Swapping residues in a minibinder for a streptococcal biotin ligase

The target is biotin--[biotin carboxyl-carrier protein] ligase from Streptococcus.

Target sequence: MSLHIQPNLPYEKLPSYTLLVAAAVFKAIKNLTMIEVDIKWVNDIYFKNKKIAGILTEAMTSVETGLVTDVIIGLGINFAIDDFPDDLKEKAGSLFMPPAPISRNELISEIWNCFYNTDSDELLYIYKERSIVLGKEVTFQLDGKVKKGLAKEISEFGRLQVELEDKHTIWLNSGEISLTNW

Starting binder: SNEEFEATLFLDGEEYVLDVIELEREGDGVAYLVGIDDSFFFIIPEPDEEALERNYRRAIRLYREMQ

Computed backbone of the complex, before any changes:
């Protein structure tokens, strides 16, 4: 099912737009340039082991109907940057070295096209295939304590399933947990 | 080619200059690409007039969160 950004559905029936957009970013970059980027749960795009993009989405709900009426997609992309602040040089990267082979507007238009025209099941599949955390040990803080676990699965709602050292599994919500190691 | 224009909004006493491009659509979808700087872009739906400013203001708030 292809989703639009005016879905008119209850929030609980929607997949994570952030996941779908991240997959669309991967697909668009590959379509235009043949570059294959990586996706880090929840909303980060990596290239050559550095973050090159971040995604946030916000759903607007009608007070009158309780339905999600609008989704706003925010994209921060390091497109063709060769100079980063000193405190970011080890963590941030850029998709291209200047000069870029395509325009920013070409890339953003293709991201929209991929998001709009690709089934959500295919986008979720892409997200999971390009995940850099699935199948690996992750470290995170939960209730102020450092925990470790094996990343097992990512749900369509954007949660990460982690198997803890005692073999117990939990689902991490992106609104509560950020990974500190992967 | 898509129509491009510039919009200006004030939020919390700060002025934001937005570069707006209408995205091509097929079927019944309509969206706008809204650029705030060279590295940050937003895709927002075309709302009715009552919701238009609301969606631009939410985009600016997301931009501030991503800083």
């Amino acid at each position: 099912m292809s989703l639009h950004i005016q879905p008119n559905l209850p929030y609980e029936k929607l997949p994570s737009y952030t996941l779908l957009v991240a997959a669309a970013v991967f697909k668009a970059i590959k379509n235009l340039t043949m570059i294959e980027v990586d996706i880090k749960w929840v909303n980060d795009i990596y290239f050559k082991n550095k973050k090159i993009a971040g995604i946030l989405t916000e759903a607007m709900t009608s007070v009158e109907t309780g339905l999600v009426t609008d989704v706003i997609i925010g994209l921060g992309i390091n497109f063709a940057i060769d100079d980063f602040p000193d405190d970011l040089k080890e963590k941030a990267g850029s998709l291209f070295m200047p000069p870029a082979p395509i325009s920013r507007n070409e890339l953003i238009s293709e991201i929209w096209n991929c998001f709009y025209n690709t089934d959500s099941d295919e986008l979720l599949y892409i997200y999971k295939e390009r995940s850099i955390v699935l199948g690996k040990e992750v470290t995170f803080q939960l209730d102020g304590k450092v925990k470790k676990g094996l990343a097992k699965e990512i749900s369509e709602f954007g949660r990460l399933q982690v198997e803890l050292e005692d073999k117990h599994t939990i689902w991490l919500n992106s609104g509560e947990i950020s990974l500190t190691n992967w | 080619s898509n129509e491009e224009f510039e919009a200006t909004l004030f939020l919390d006493g700060e002025e934001y200059v937005l570069d707006v491009i209408e995205l091509e659509r097929e079927g019944d979808g309509v969206a706008y690409l809204v650029g705030i700087d060279d590295s940050f872009f937003f895709i927002i739906p075309e709302p009715d007039e009552e919701a238009l400013e609301r969606n631009y203001r939410r985009a600016i708030r997301l931009y501030r969160e991503m800083q």

Every structure and outcome here is a model's prediction, untested by experiment.

1. Q: Binder Leu62 rests against target Glu58 and Ile72, and Met66 against Leu56, Gly74 and Leu75. What do Leu62→Arg and Met66→Leu do? A: The variant comes out behind in the prediction, so the starting sequence remains the working design. It cannot be placed reliably on the target, leaving either swap's role unclear.

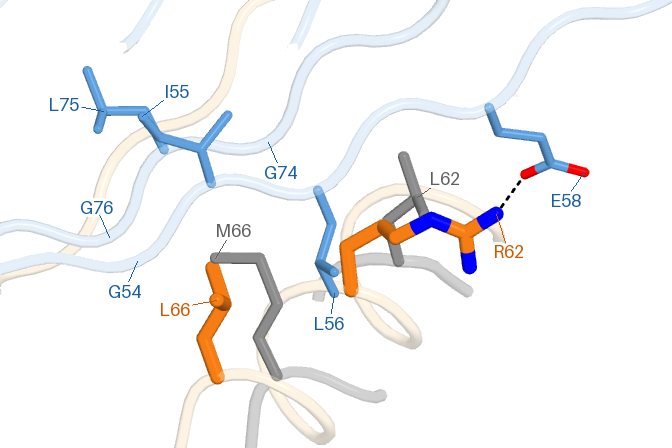
Met66→Leu and Leu62→Arg near target Leu56, Glu58 and Gly74, with old side chains gray, new ones orange and target residues blue. These views use one predicted model apiece and draw its polar contacts as dashes; some don't hold up in repeat predictions, and the text doesn't count them.

2. Q: Binder Leu23 touches target Trp112, Glu46 has a backbone hydrogen bond with Gln6, and Met66 lies against Leu56. What about Leu23→Met, Glu46→Val and Met66→Asn? A: A weaker binder is expected, with no dependable binding geometry. Polar asparagine may suit the greasy patch around target Leu56 poorly, though it is not tested alone.

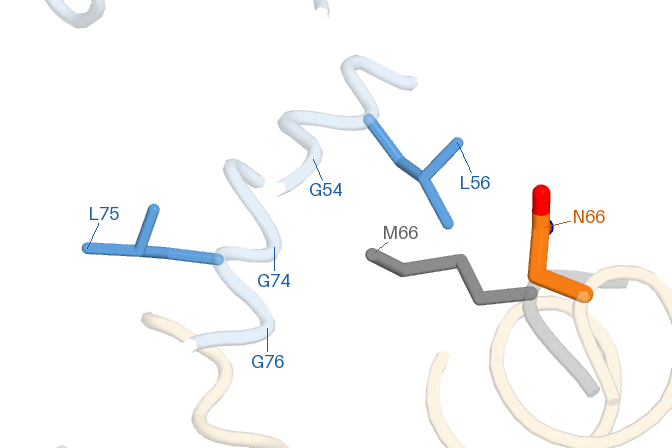
Met66→Asn with target Leu56, Gly74 and Leu75.

3. Q: Binder Asp28 has no lasting contact, Leu33 touches target Ile108, and Arg54 forms a salt bridge with Asp70. How do Asp28→Glu, Leu33→Phe and Arg54→Asn fare? A: They are predicted to destabilize the complex. Its arrangement is uncertain, so crowding by phenylalanine and loss of the charge pair are only guesses.

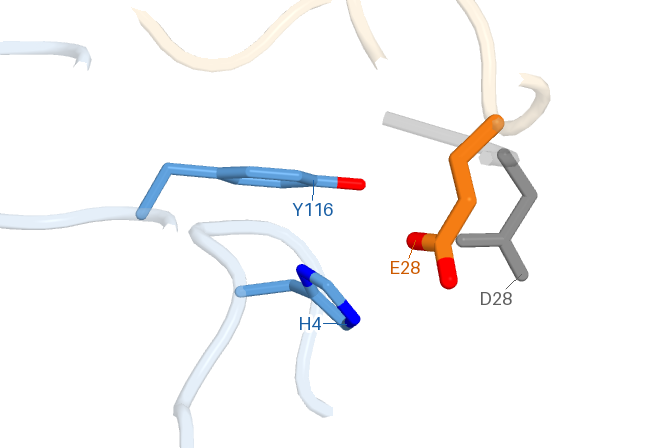
Asp28→Glu, overlaid on the earlier pose, with target His4 and Tyr116.

4. Q: Binder Ser39, in a loop, hydrogen-bonds backbone to backbone with target Ile77. Does Ser39→Met matter? A: The prediction is about level, and serine stays. Methionine keeps the bond and reaches target Ile81, apparently to little benefit.

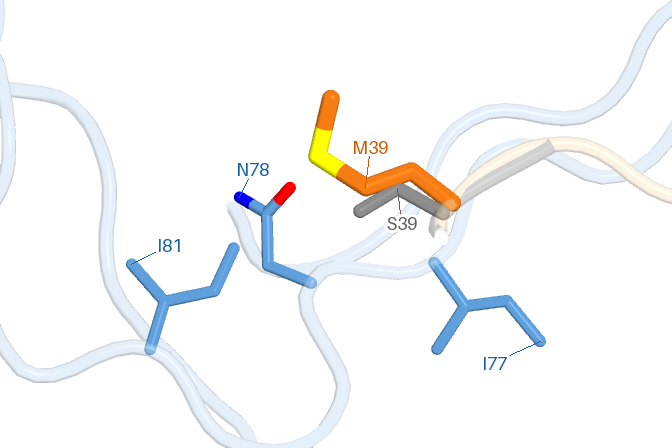
Ser39→Met with target Ile77, Asn78 and Ile81.

5. Q: Binder Phe41 pairs its backbone with target Leu75 and leans on Arg104 and Ile108, while Glu65 grazes Leu56. What follows from Phe41→Trp and Glu65→Gln? A: Predicted binding hardly changes, and neither is kept. Tryptophan preserves those contacts and adds target Ile77, suggesting room for a larger ring. Glutamine remains peripheral.

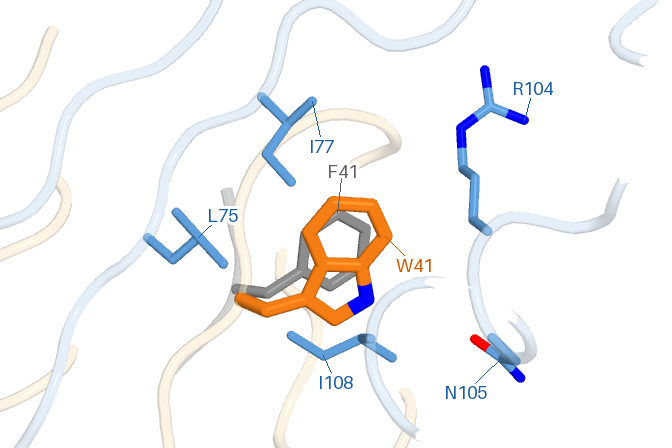
Phe41→Trp with target Leu75, Ile77, Arg104 and Ile108.

6. Q: Binder Glu26 has a backbone hydrogen bond with target Tyr116. What does Glu26→Leu bring? A: It draws even in the prediction and is set aside. Leucine meets target Trp112 and Tyr116, but the bond disappears and binder Ala31 leaves Trp112, so gains and losses may cancel.

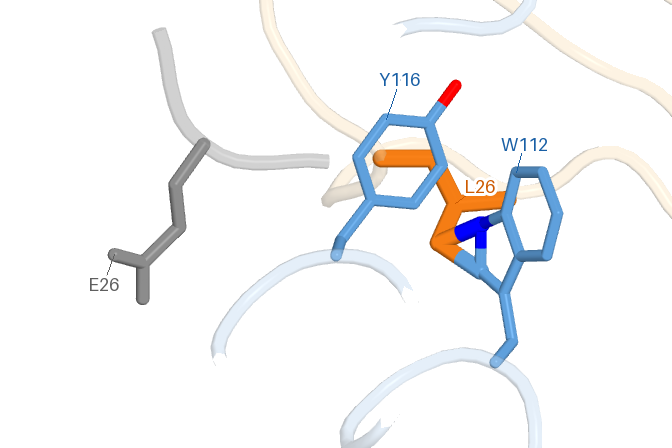
Glu26→Leu with target Trp112 and Tyr116, the old binder overlaid on the new pose.

7. Q: Binder Leu33 touches target Ile108, Ser39 bonds with Ile77, and Asn55 sits against Ile72. What happens with Leu33→Glu, Ser39→Trp and Asn55→Phe? A: The variant falls behind in the prediction and finds no trustworthy placement. A charge beside target Ile108 could be costly, as could either bulky ring.

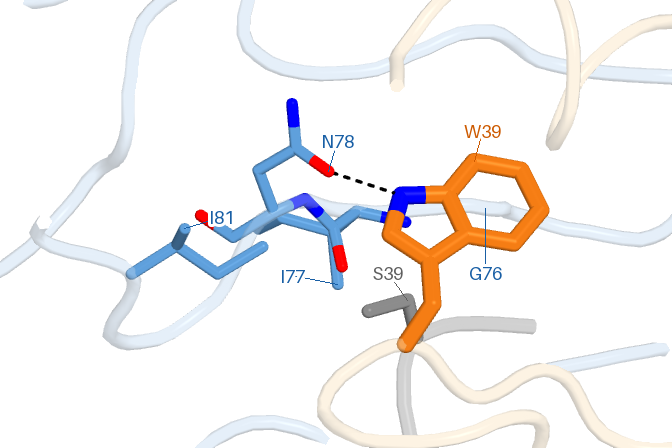
Ser39→Trp with target Ile77, Asn78 and Ile81.

8. Q: Binder Pro45, in the fourth strand, touches target Ile5. How does Pro45→Leu compare? A: It is expected to be a much stronger binder and becomes the working design. Leucine nestles against target His4, Tyr17 and Val71, and its backbone hydrogen-bonds with Val71. Binder Glu24 and Glu26 gain contact with target Ile5, though Arg58 loses its salt bridge to Glu58. Leucine probably helps twice, supplying the backbone NH that proline lacks and a side chain that fills a hydrophobic recess.

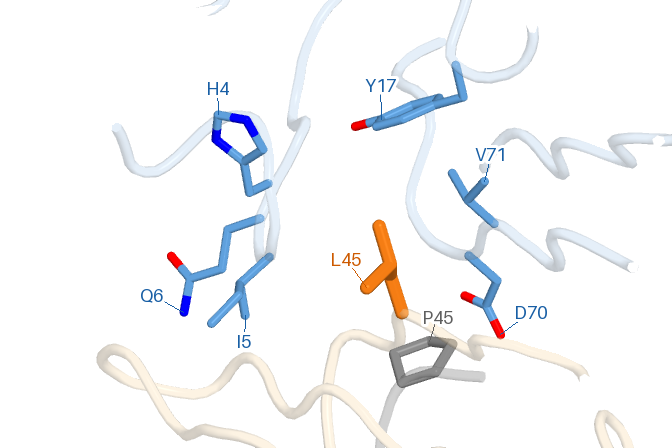
Pro45→Leu with target His4, Ile5, Tyr17 and Val71.

9. Q: Binder Gly29 brushes target Ile5 and Gln6, and Glu65 has no regular partner. What about Gly29→Ser and Glu65→Arg? A: The pair lands far behind in the prediction, without a reliable pose. The sparse original contacts do not explain this, although glycine may allow a backbone shape that serine resists.

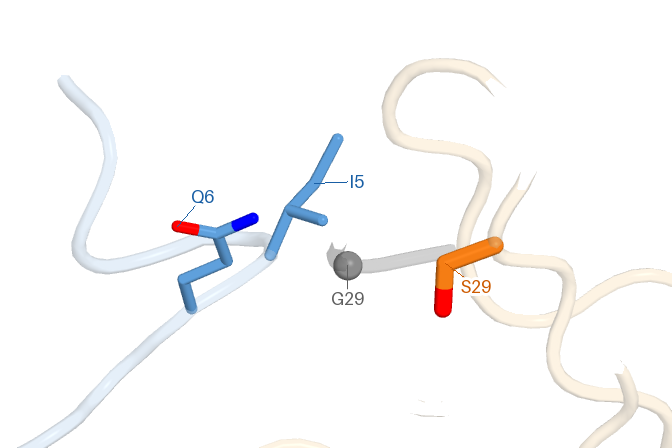
Gly29→Ser, overlaid on the earlier pose, with target Ile5 and Gln6.

10. Q: Binder Ser39 bonds with target Ile77, Pro47 touches Thr69 and Asp70, and Glu65 is unengaged. What do Ser39→Asp, Pro47→Asp and Glu65→Arg do? A: They are predicted to destabilize the complex greatly. Asp39 forms a salt bridge with target Arg104 and Arg65 with Glu58, but Asp47 only skims Asp70, and binder Glu24 and Glu26 stop pressing on target Ile5. Arg65, shared with the previous variant, is a suspect but is never isolated.

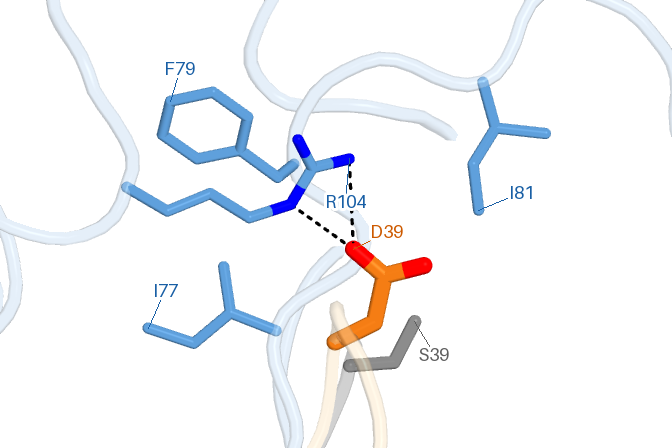
Ser39→Asp with target Ile77, Ile81 and Arg104.

11. Q: Binder Glu24 touches target Ile5 and Tyr116, Ala31 touches Ile5 and Trp112, and Leu45 sits by His4, Tyr17 and Val71. How do Glu24→Arg, Ala31→Pro and Leu45→Pro fare? A: A much weaker binder is expected. The binder shifts, Arg24 and Pro31 make no lasting contact, and Pro45 touches target Ile5, Gln6 and Asp70 without bonding to Val71. Undoing the leucine probably contributes, and proline at 31 may disrupt another strand.

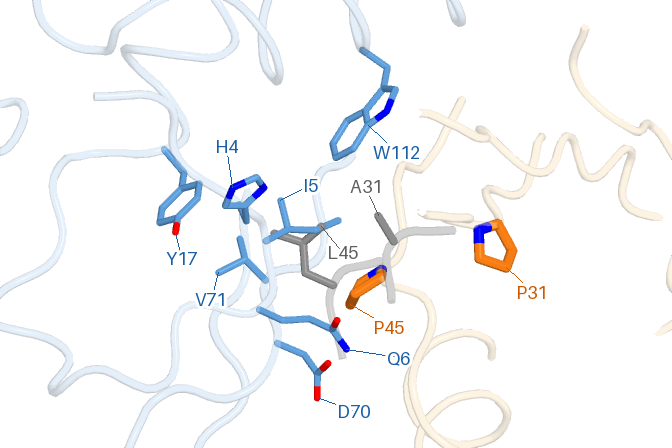
Leu45→Pro and Ala31→Pro with target Tyr17, Val71 and Trp112.

12. Q: Binder Leu23 touches target Trp112, while Asn55 hydrogen-bonds to Asp70 and contacts Ile72. What comes of Leu23→Met and Asn55→Ala? A: The prediction puts this variant far behind. Both new residues disengage, and the binder moves. Alanine cannot make the side-chain hydrogen bond, but methionine may share the blame.

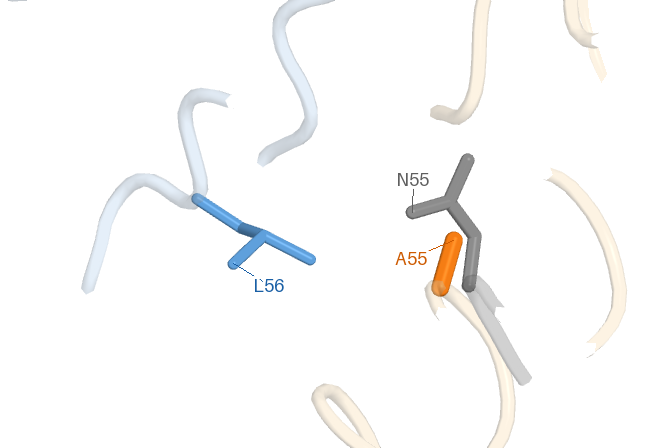
Asn55→Ala with target Leu56, the old binder overlaid on the new pose.

13. Q: Binder Arg25 grazes target Ile5, and Leu45 contacts His4, Tyr17 and Val71. What about Arg25→Asn and Leu45→Ala? A: Predicted stability drops sharply. Asn25 just reaches target Tyr116, and Ala45 only brushes Gln6. The Val71 bond vanishes even though alanine has a backbone NH, suggesting that leucine's bulk holds the strand in place.

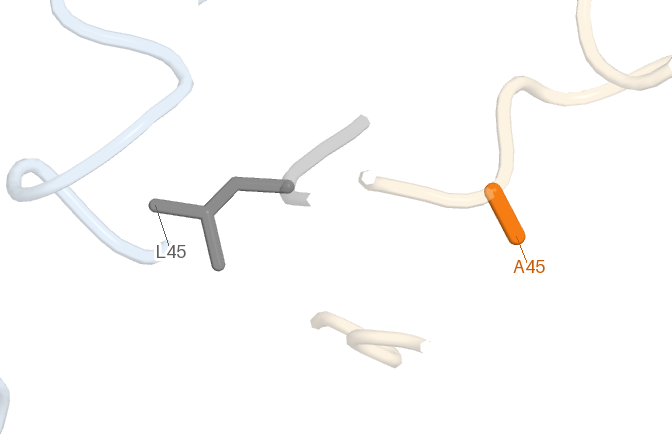
Leu45→Ala, the old binder overlaid on the new pose, with no target residue near enough to draw.

14. Q: Binder Ser39 bonds with target Ile77, Glu46 lies near the like-charged Asp70, and Asn55 engages Asp70 and Ile72. What do Ser39→Asp, Glu46→Lys and Asn55→Thr do? A: The variant comes out far ahead in the prediction, and all three enter the working design. Asp39 forms a salt bridge with target Arg104, and Lys46 with Asp70, which binder Arg54 releases. Thr55 keeps asparagine's contacts and adds target Met60. Turning repulsion into attraction at 46 is a plausible reason, but no swap is isolated, and Asp39 also appeared in variant 10.

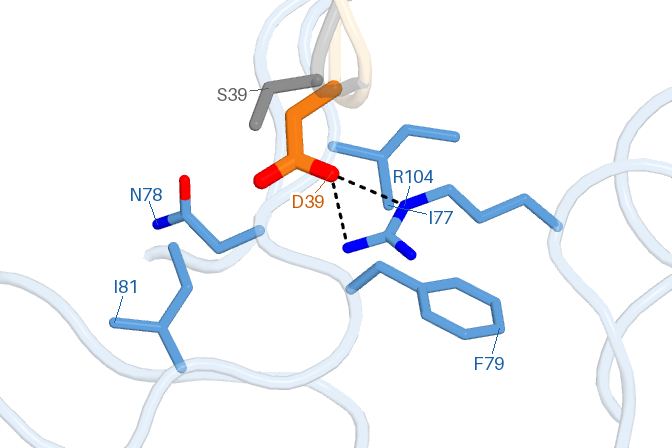
Ser39→Asp with target Ile77, Phe79 and Arg104.

15. Q: Binder Phe40 lies across target Gly74, Leu75 and Gly76. Does Phe40→Thr change things? A: The two are roughly tied in the prediction, and phenylalanine stays. Threonine only skims that stretch, while binder Met66 regains target Leu75. The ring seems dispensable, perhaps because its neighbor compensates.

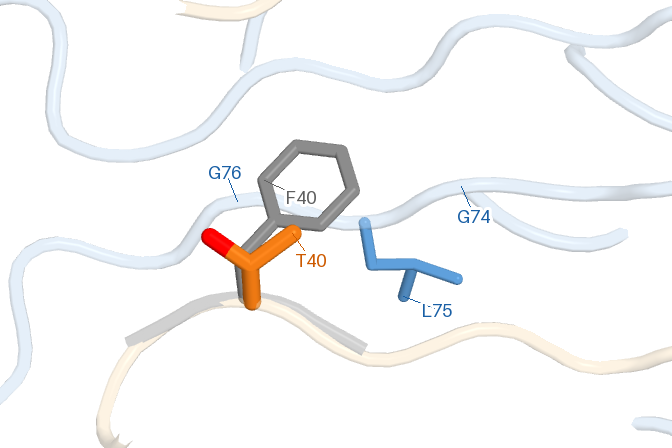
Phe40→Thr with target Gly74, Leu75 and Gly76.

16. Q: Binder Leu62, on the helix, now rests against target Leu56. What does Leu62→Arg do alone? A: It is expected to weaken binding. Arginine keeps that contact and forms a salt bridge with target Glu58, but binder Ile44 loses target Ile72 and Met66 loses Gly74. The charge pair apparently cannot repay the disturbed packing.

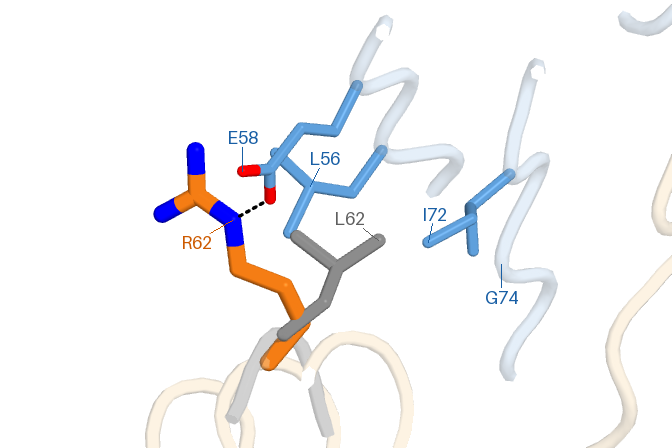
Leu62→Arg with target Leu56, Glu58 and Ile72.

17. Q: Binder Pro47 touches target Thr69, and Leu62 touches Leu56. What about Pro47→Asp and Leu62→Met? A: They are predicted to stabilize the complex, and both are kept. Asp47 makes backbone hydrogen bonds with target Thr69 and Gln6, while Met62 spreads over Leu56, Thr57, Glu58 and Ile72. Longer backbone pairing and a flexible, uncharged side chain could each help, though Asp47 made neither bond in variant 10.

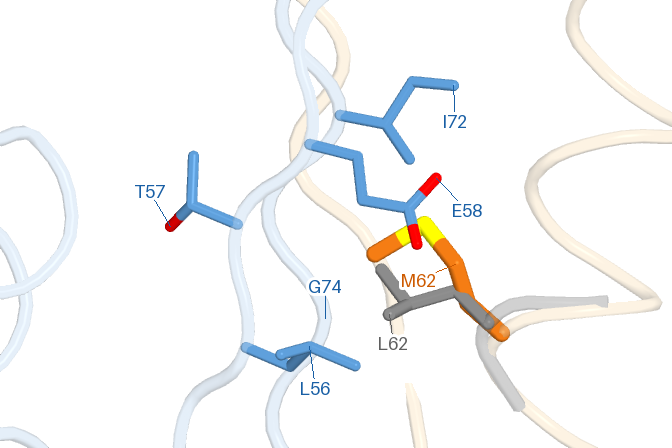
Leu62→Met with target Leu56, Thr57, Glu58 and Ile72.

Variant 17 is the best overall and is expected to bind much more strongly than the start. It carries Ser39→Asp, Pro45→Leu, Glu46→Lys, Pro47→Asp, Asn55→Thr and Leu62→Met.

Final binder: SNEEFEATLFLDGEEYVLDVIELEREGDGVAYLVGIDDDFFFIILKDDEEALERTYRRAIRMYREMQ

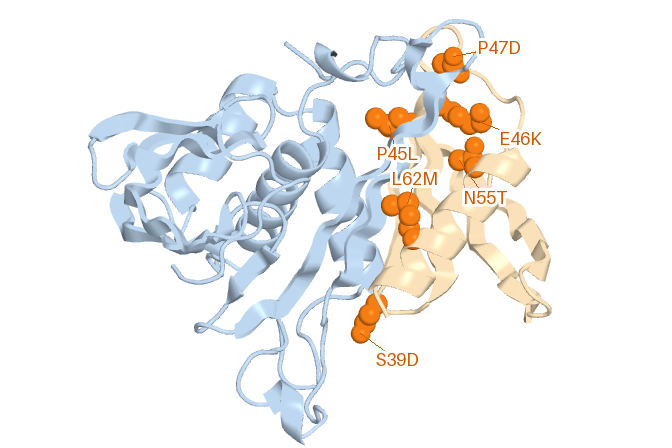
The final complex, with the target pale blue, the binder pale orange and side chains changed from the start as orange spheres.

For this target, the predictions favor a binder that extends its sheet, with the backbones of binder positions 39, 41, 43, 45 and 47 pairing with target Ile77, Leu75, Ile73, Val71 and Thr69. The clearest single preference is leucine at 45, against target Tyr17 and Val71. Binder Leu23, Ala31, Leu33, Phe41 and Ile43 provide nonpolar cover around target Ile108 and Trp112, and Met62 and Met66 do so around Leu56. Position 41 appears to accept either large aromatic tried, while 40 needs no ring.

The favored polar residues, each introduced alongside other swaps, are aspartate at 39 facing target Arg104, lysine at 46 and threonine at 55 facing Asp70, and aspartate at 47 beside Gln6. The predictions argue against proline or alanine at 45 and arginine at 62, and less certainly against methionine at 23, arginine at 65 and an acid at 46. Variants that loosen the hold of binder Glu24 and Glu26 on target Ile5 also fare badly, and a new salt bridge seems a poor trade when packing is lost elsewhere.